A helical minibinder against an XRE family regulator

The binder covered a largely nonpolar surface of a putative XRE family transcriptional regulator from Maridesulfovibrio, formed by several helices and their neighboring loops. The target sequence, which may be one domain of the protein, was: MNKKYDPEAARIWGVILKSIRELRSTGATLDQIGKLLGVGRDTVSRWLREERGGERTPVSDVLRYMHALSIHPADIFGEAAYPPPSEVDKQVAKILKGTADAQAWEYSDLAISTRLSEEEVKNYLEGRISFTADVLYKMCKVLSQDLSAIVERAVVLVETSSEIMSHKRSAI

The starting binder, 69 residues long, was: MSEEERREEEREFREALEALEPYFRAYPDPGNAERMAEFLVRVFLPGISERQYEEAMRRLARIAAEASS

Predicted starting complex, target first:
Amino acid sequence: MNKKYDPEAARIWGVILKSIRELRSTGATLDQIGKLLGVGRDTVSRWLREERGGERTPVSDVLRYMHALSIHPADIFGEAAYPPPSEVDKQVAKILKGTADAQAWEYSDLAISTRLSEEEVKNYLEGRISFTADVLYKMCKVLSQDLSAIVERAVVLVETSSEIMSHKRSAI
Amino acid sequence: MSEEERREEEREFREALEALEPYFRAYPDPGNAERMAEFLVRVFLPGISERQYEEAMRRLARIAAEASS
Repeated sequence: MNKKYDPEAARIWGVILKSIRELRSTGATLDQIGKLLGVGRDTVSRWLREERGGERTPVSDVLRYMHALSIHPADIFGEAAYPPPSEVDKQVAKILKGTADAQAWEYSDLAISTRLSEEEVKNYLEGRISFTADVLYKMCKVLSQDLSAIVERAVVLVETSSEIMSHKRSAI
Repeated sequence: MSEEERREEEREFREALEALEPYFRAYPDPGNAERMAEFLVRVFLPGISERQYEEAMRRLARIAAEASS
């Protein structure tokens, strides 16, 4: 699946190499690292010399190495690359879904207009994934909505719900 | 696309998904398991068909359910 140059693949490989170097700095031998990763010590040695050997590594092997090295997804992509949907994200999704329904959009039509897959549109509008700024802009543009107004409404709704929950706990 | 290319893509999908499962299991996030699964599938299984995506998501959801019980 990484048949062409892929900046993410190069970054992932860099994190793998950094993790291997950290293990060596704590005293792990090339043989021990090789056994951990299921490769020969000469392979590990070559990787460390070349620094760019991962572009043709099968995805299944990359995942196995990351697992063996205990590399968390956040270590590779940073916190922003794995943001769970916030309550604001969920409210934005609800407002945009309601707007799309009111304008009689189908998910397939929105997918075409936003240049997203139908599954991506479904996941965004059902509050399953966090909006990126790009996706939010595209959704608002297609639905003729003011982006800042949508976000402000969502924030108010979240704050109102949080205040109610806090009041309930205090009253008990 | 040729039948040989289709078979190879399916094999690559299977191998990648089988490797993804233990990695996903290692990073449980019960409150956001679907989000983590979608993220990992997007990153490590790019360009798969809708059928393959639904299968991958179903298998990862099962793992998350087992980890939560």

Its first helix lay along target S60, L63, M66 and H67, its second reached target V59, P73, F77 and Y82, and the connecting loop touched target H72. All structures and binding outcomes here were computed, and none was measured. Each trial mutated the current lead, initially this design, and was compared with it.

The first trial, E38D, was predicted to be a neutral change. Neither acid made a steady target contact from this site in the second helix, which probably explained why the shorter one was tolerated, although the pose shifted. It was not kept.

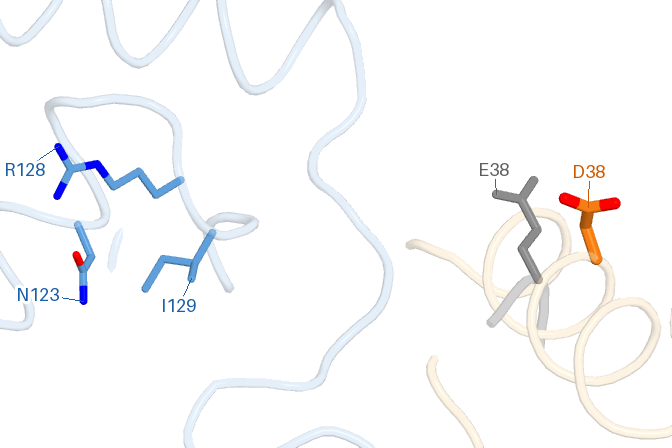
E38D near target N123, R128 and I129, with the old side chain gray, the new one orange and target residues blue. Here and below, any dashes link polar atoms that lie close in one sampled model; the description keeps to bonds found in a majority of the models.

Following M36Q, E38L, F39A and Y53E, predicted binding was far weaker, and the binder could not be placed reliably. Binder M36 had rested against target P73 and Y82, and binder F39 against target F77, A81 and Y82; the other two sites had no steady contact. A polar glutamine and a small alanine may have left this greasy patch poorly covered, but no mutation was isolated.

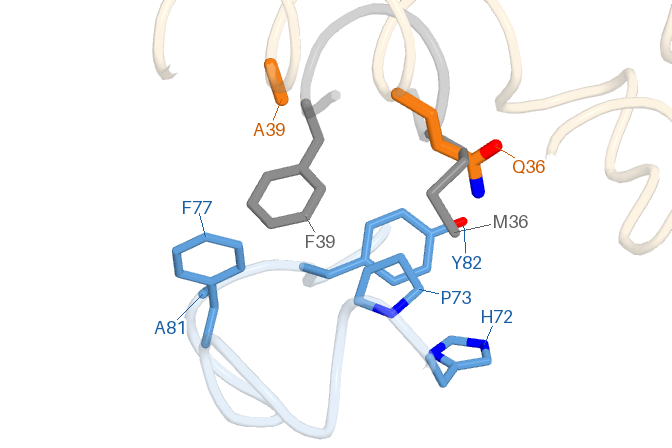
M36Q and F39A with target H72, P73, F77, A81 and Y82.

Together, A19I, P22T, A26L and F39W made modelled binding much weaker, leaving no dependable pose. In the first helix, A19 had met target S60 and L63, while P22 and A26 grazed target H67. Extra bulk at positions 19, 26 and 39 could have crowded the interface, though the cause remained unresolved.

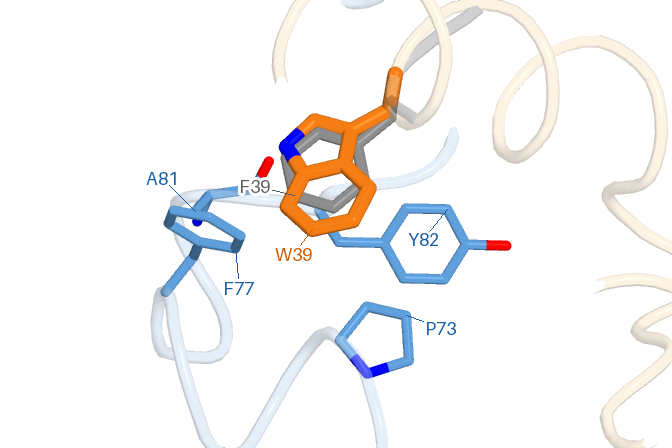
F39W with target P73, F77, A81 and Y82.

A26I alone gave what was probably a far worse binder. The alanine had only brushed target H67, yet with isoleucine the complex became uncertain. The end of the first helix seemed to favor a small side chain.

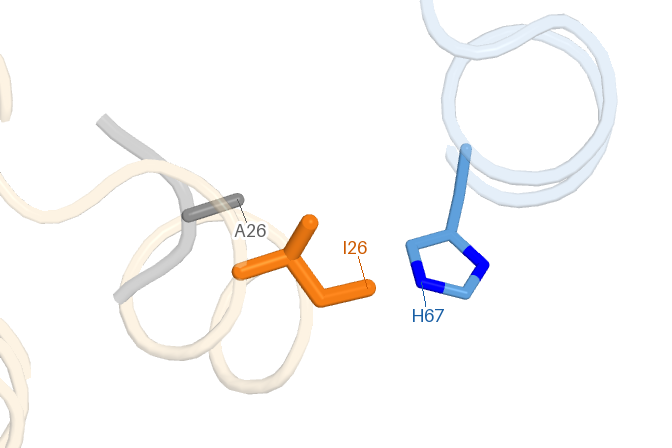
A26I beside target H67.

After Y23Q, the binder was expected to bind far more weakly, and no convincing arrangement emerged. The tyrosine, in the first helix, had contacted target L63, M66, H67 and P73 and hydrogen-bonded to the backbone of target I71. Glutamine can also form hydrogen bonds, but presumably could not replace the ring's reach and broad surface.

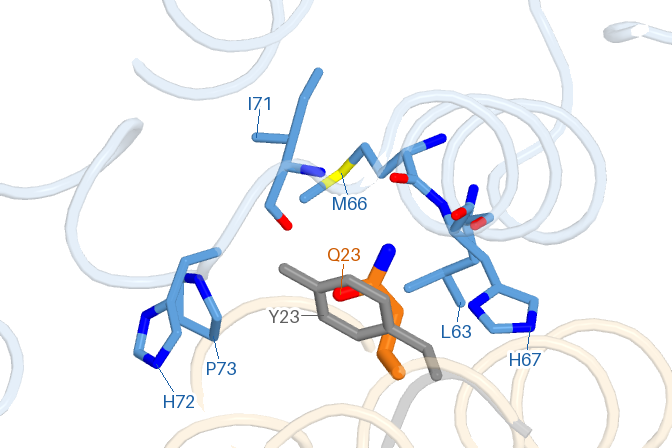
Y23Q with target L63, M66, H67, I71, H72 and P73.

F44V made little difference to predicted binding. At the end of the second helix, phenylalanine had touched target I12, V59, L63 and M66, whereas valine kept only V59. The pose shifted and binder V43 gained target E8, which may have compensated. The lead retained F44.

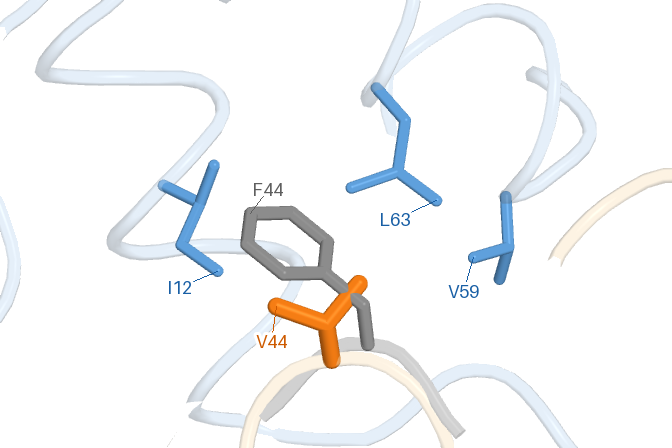
F44V with target I12, V59 and L63.

A16R was predicted to be a strongly unfavorable change, with no reliable binding position. The alanine, in the first helix, had sat against target V59. A long, charged arginine was probably hard to accommodate beside that nonpolar residue.

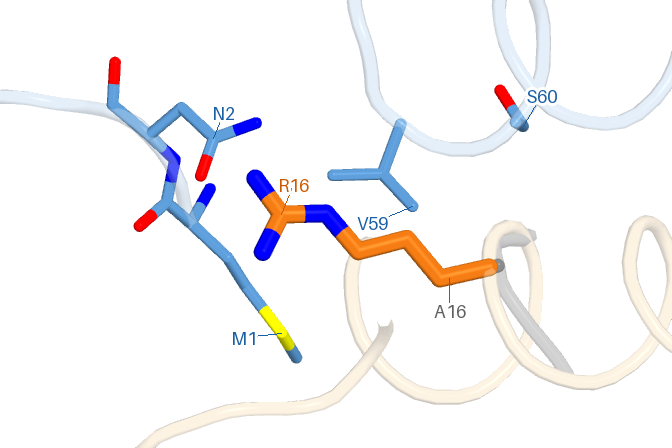
A16R with target M1, N2, V59 and S60.

Following L20W, computed binding was weaker and the pose was in doubt. Leucine had made an aliphatic contact from the first helix to target L63. Tryptophan is also hydrophobic, so its size and rigidity were the likelier difficulty.

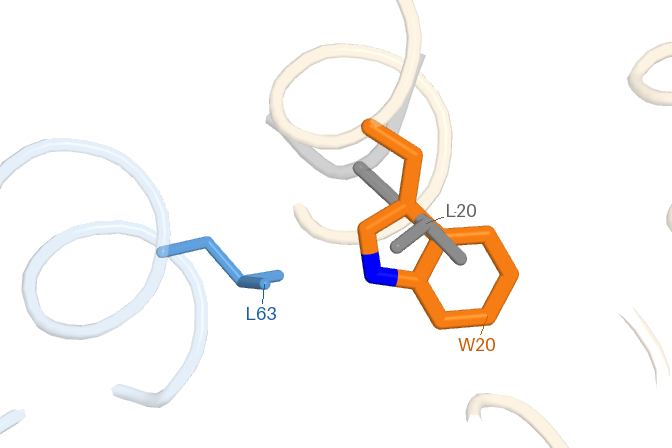
L20W beside target L63.

Y27P made predicted binding stronger. This loop tyrosine had lain against target H72 and P73, while proline made no steady contact. In the shifted pose, binder P22 gained target H67, binder P28 gained target Y82, and binder Y23 exchanged target L63 and M66 for H72. Proline restricts the backbone, so the benefit may have come from reshaping the loop. This variant became the current lead.

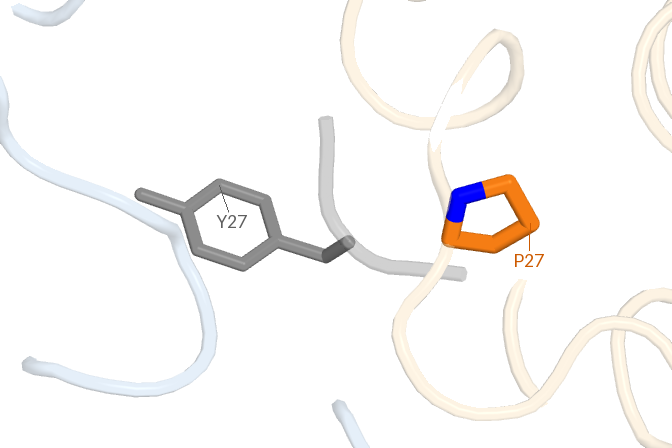
Y27P, with no target residue close enough to be drawn.

The combination E15R, L20R, N32D and R35E was probably a much worse binder, and its placement was unresolved. Binder E15 had grazed target S60, and binder L20 had met target L63. Binder N32, in the loop, and R35, in the second helix, had both touched target P83 and hydrogen-bonded to the backbone of target P84. Acidic side chains cannot normally donate such bonds, and arginine would bring charge against L63; either could have contributed.

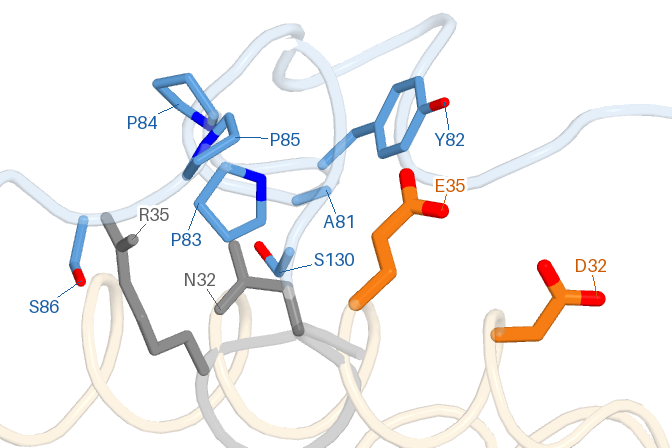
N32D and R35E with target A81 through S86 and S130.

With L20M, P27F, M36L and F39R, the binder was predicted to bind more strongly. Methionine preserved the contact with target L63, and phenylalanine returned a ring to target H72 and P73. Binder M36 had by then only skimmed target H72, A81 and P83, whereas leucine settled against target P73, F77 and Y82. Arginine kept target F77 but gave up target A80 and A81.

As the pose moved, binder Y23 regained target M66, binder P28 reached target E120, and binder N32 met target Y82, while a few contacts, including binder A16 with target V59, were lost. Better coverage around target P73 was a plausible explanation, but no single mutation could be credited. All four were carried forward in the new lead.

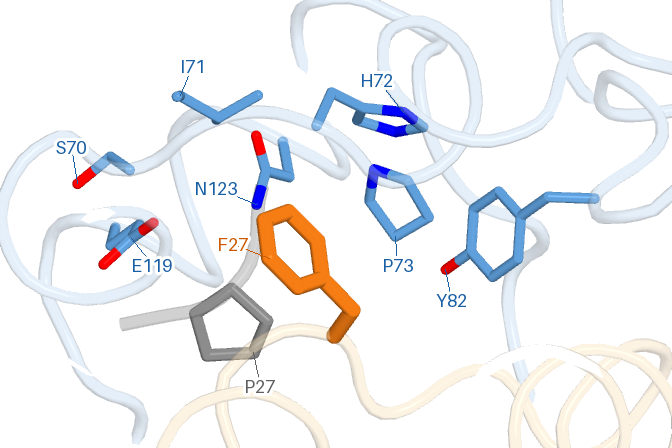
P27F with target S70, I71, H72, P73, Y82, E119 and N123.

F27L made modelled binding far weaker. Where the ring had covered target H72 and P73, leucine merely brushed H72. The binder shifted, and although its Y23 gained hydrogen bonds to the target backbone, contacts from binder P22 to target H67, Y23 to M66 and P28 to E120 disappeared. Leucine apparently offered neither a ring's flat surface nor the backbone constraint of the earlier proline.

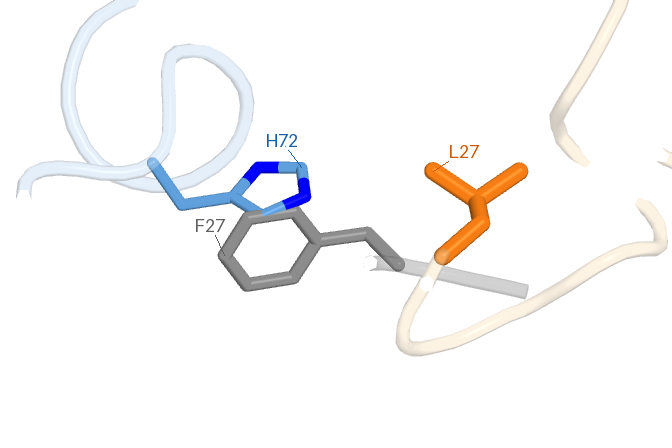
F27L beside target H72.

A26L was predicted to be a far worse choice than alanine. The small residue had lightly touched target H67, E119 and N123; leucine grazed only H67. Binder P28 lost target E120, while binder V43 and F44 gained target E8 and V62. As with isoleucine, bulk here may have disturbed the seating of the adjacent loop.

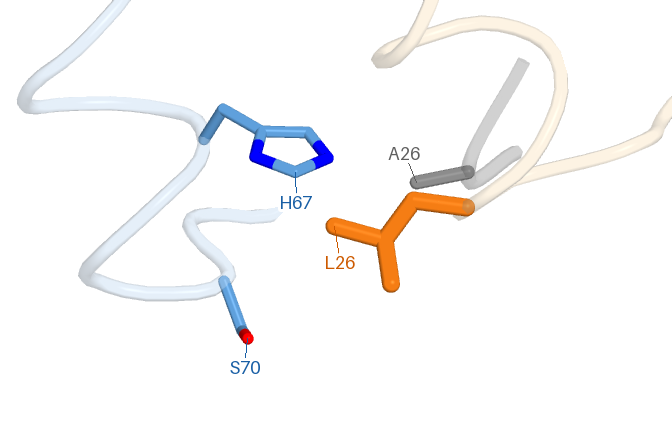
A26L with target H67 and S70.

Following F27Y, the binder was expected to bind about as strongly as before. Tyrosine kept target H72 and P73, reached target I129 and hydrogen-bonded to the backbone of target S70 and I71, while binder D29 lost target Y82. The new bonds may only have repaid the cost of removing water from the hydroxyl. The lead kept phenylalanine.

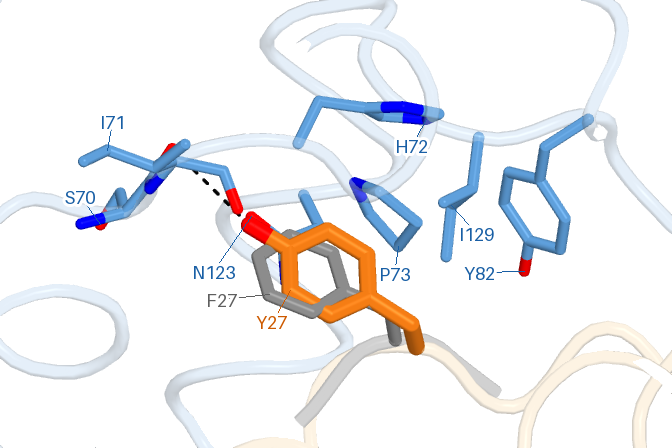
F27Y with target S70, I71, H72, P73, Y82, N123 and I129.

A26E, F27L, D29S and P30V together made predicted binding much weaker. Glutamate hydrogen-bonded to target H67, but in the shifted pose the three mutated loop residues lost their hold: position 27 on target H72 and P73, position 29 on target Y82, and position 30 on target T132. Binder L36 also lost target Y82. F27L had been damaging alone, so the other mutations' effects remained unclear.

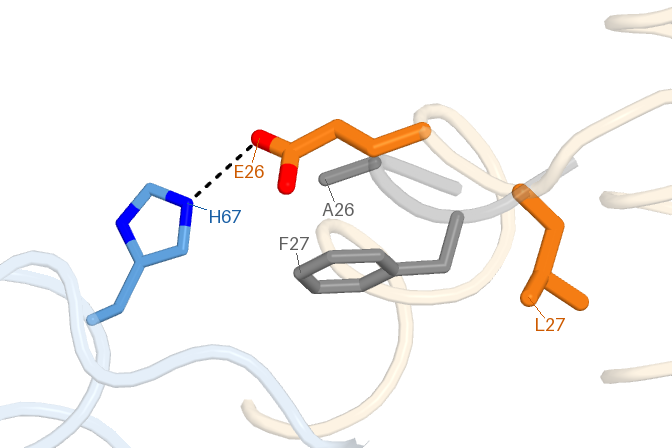
F27L and A26E with target H67.

The best design overall was the lead from the eleventh trial, carrying L20M, Y27F, M36L and F39R relative to the start. It had a confidently modelled interface and was predicted to bind far better than the starting design. Its sequence was: MSEEERREEEREFREALEAMEPYFRAFPDPGNAERLAERLVRVFLPGISERQYEEAMRRLARIAAEASS

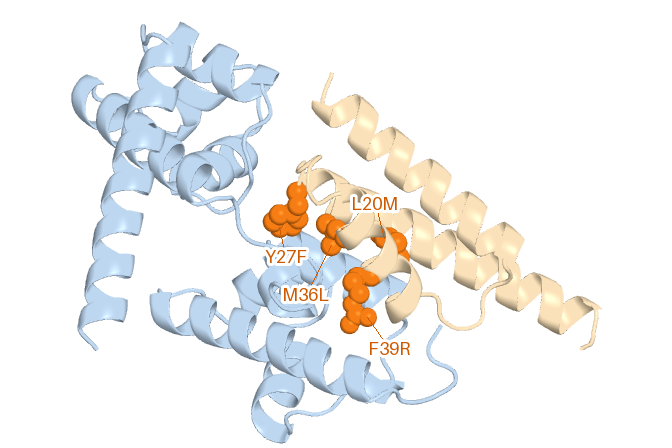
The final complex, with the target pale blue, the binder pale orange and side chains that differ from the start as orange spheres.

For this target, the predictions favored a mostly nonpolar interface centered on binder Y23, whose ring met target M66, H67 and P73 and which hydrogen-bonded to the I71 backbone. In the final setting, binder position 27 favored phenylalanine or tyrosine against target H72 and P73, although proline had outperformed tyrosine earlier. Leucine or methionine at binder position 20 suited target L63. Binder L36, R39, L40 and V43 gathered around target F77, though none was tested alone. Binder F44 covered the patch around target V59 and M66, but valine had been tolerated in the starting design.

The predictions favored keeping alanine at binder positions 16 and 26, and avoiding tryptophan at 20, glutamine at 23 and leucine at 27. Extra hydrogen bonds did not by themselves ensure stronger predicted binding.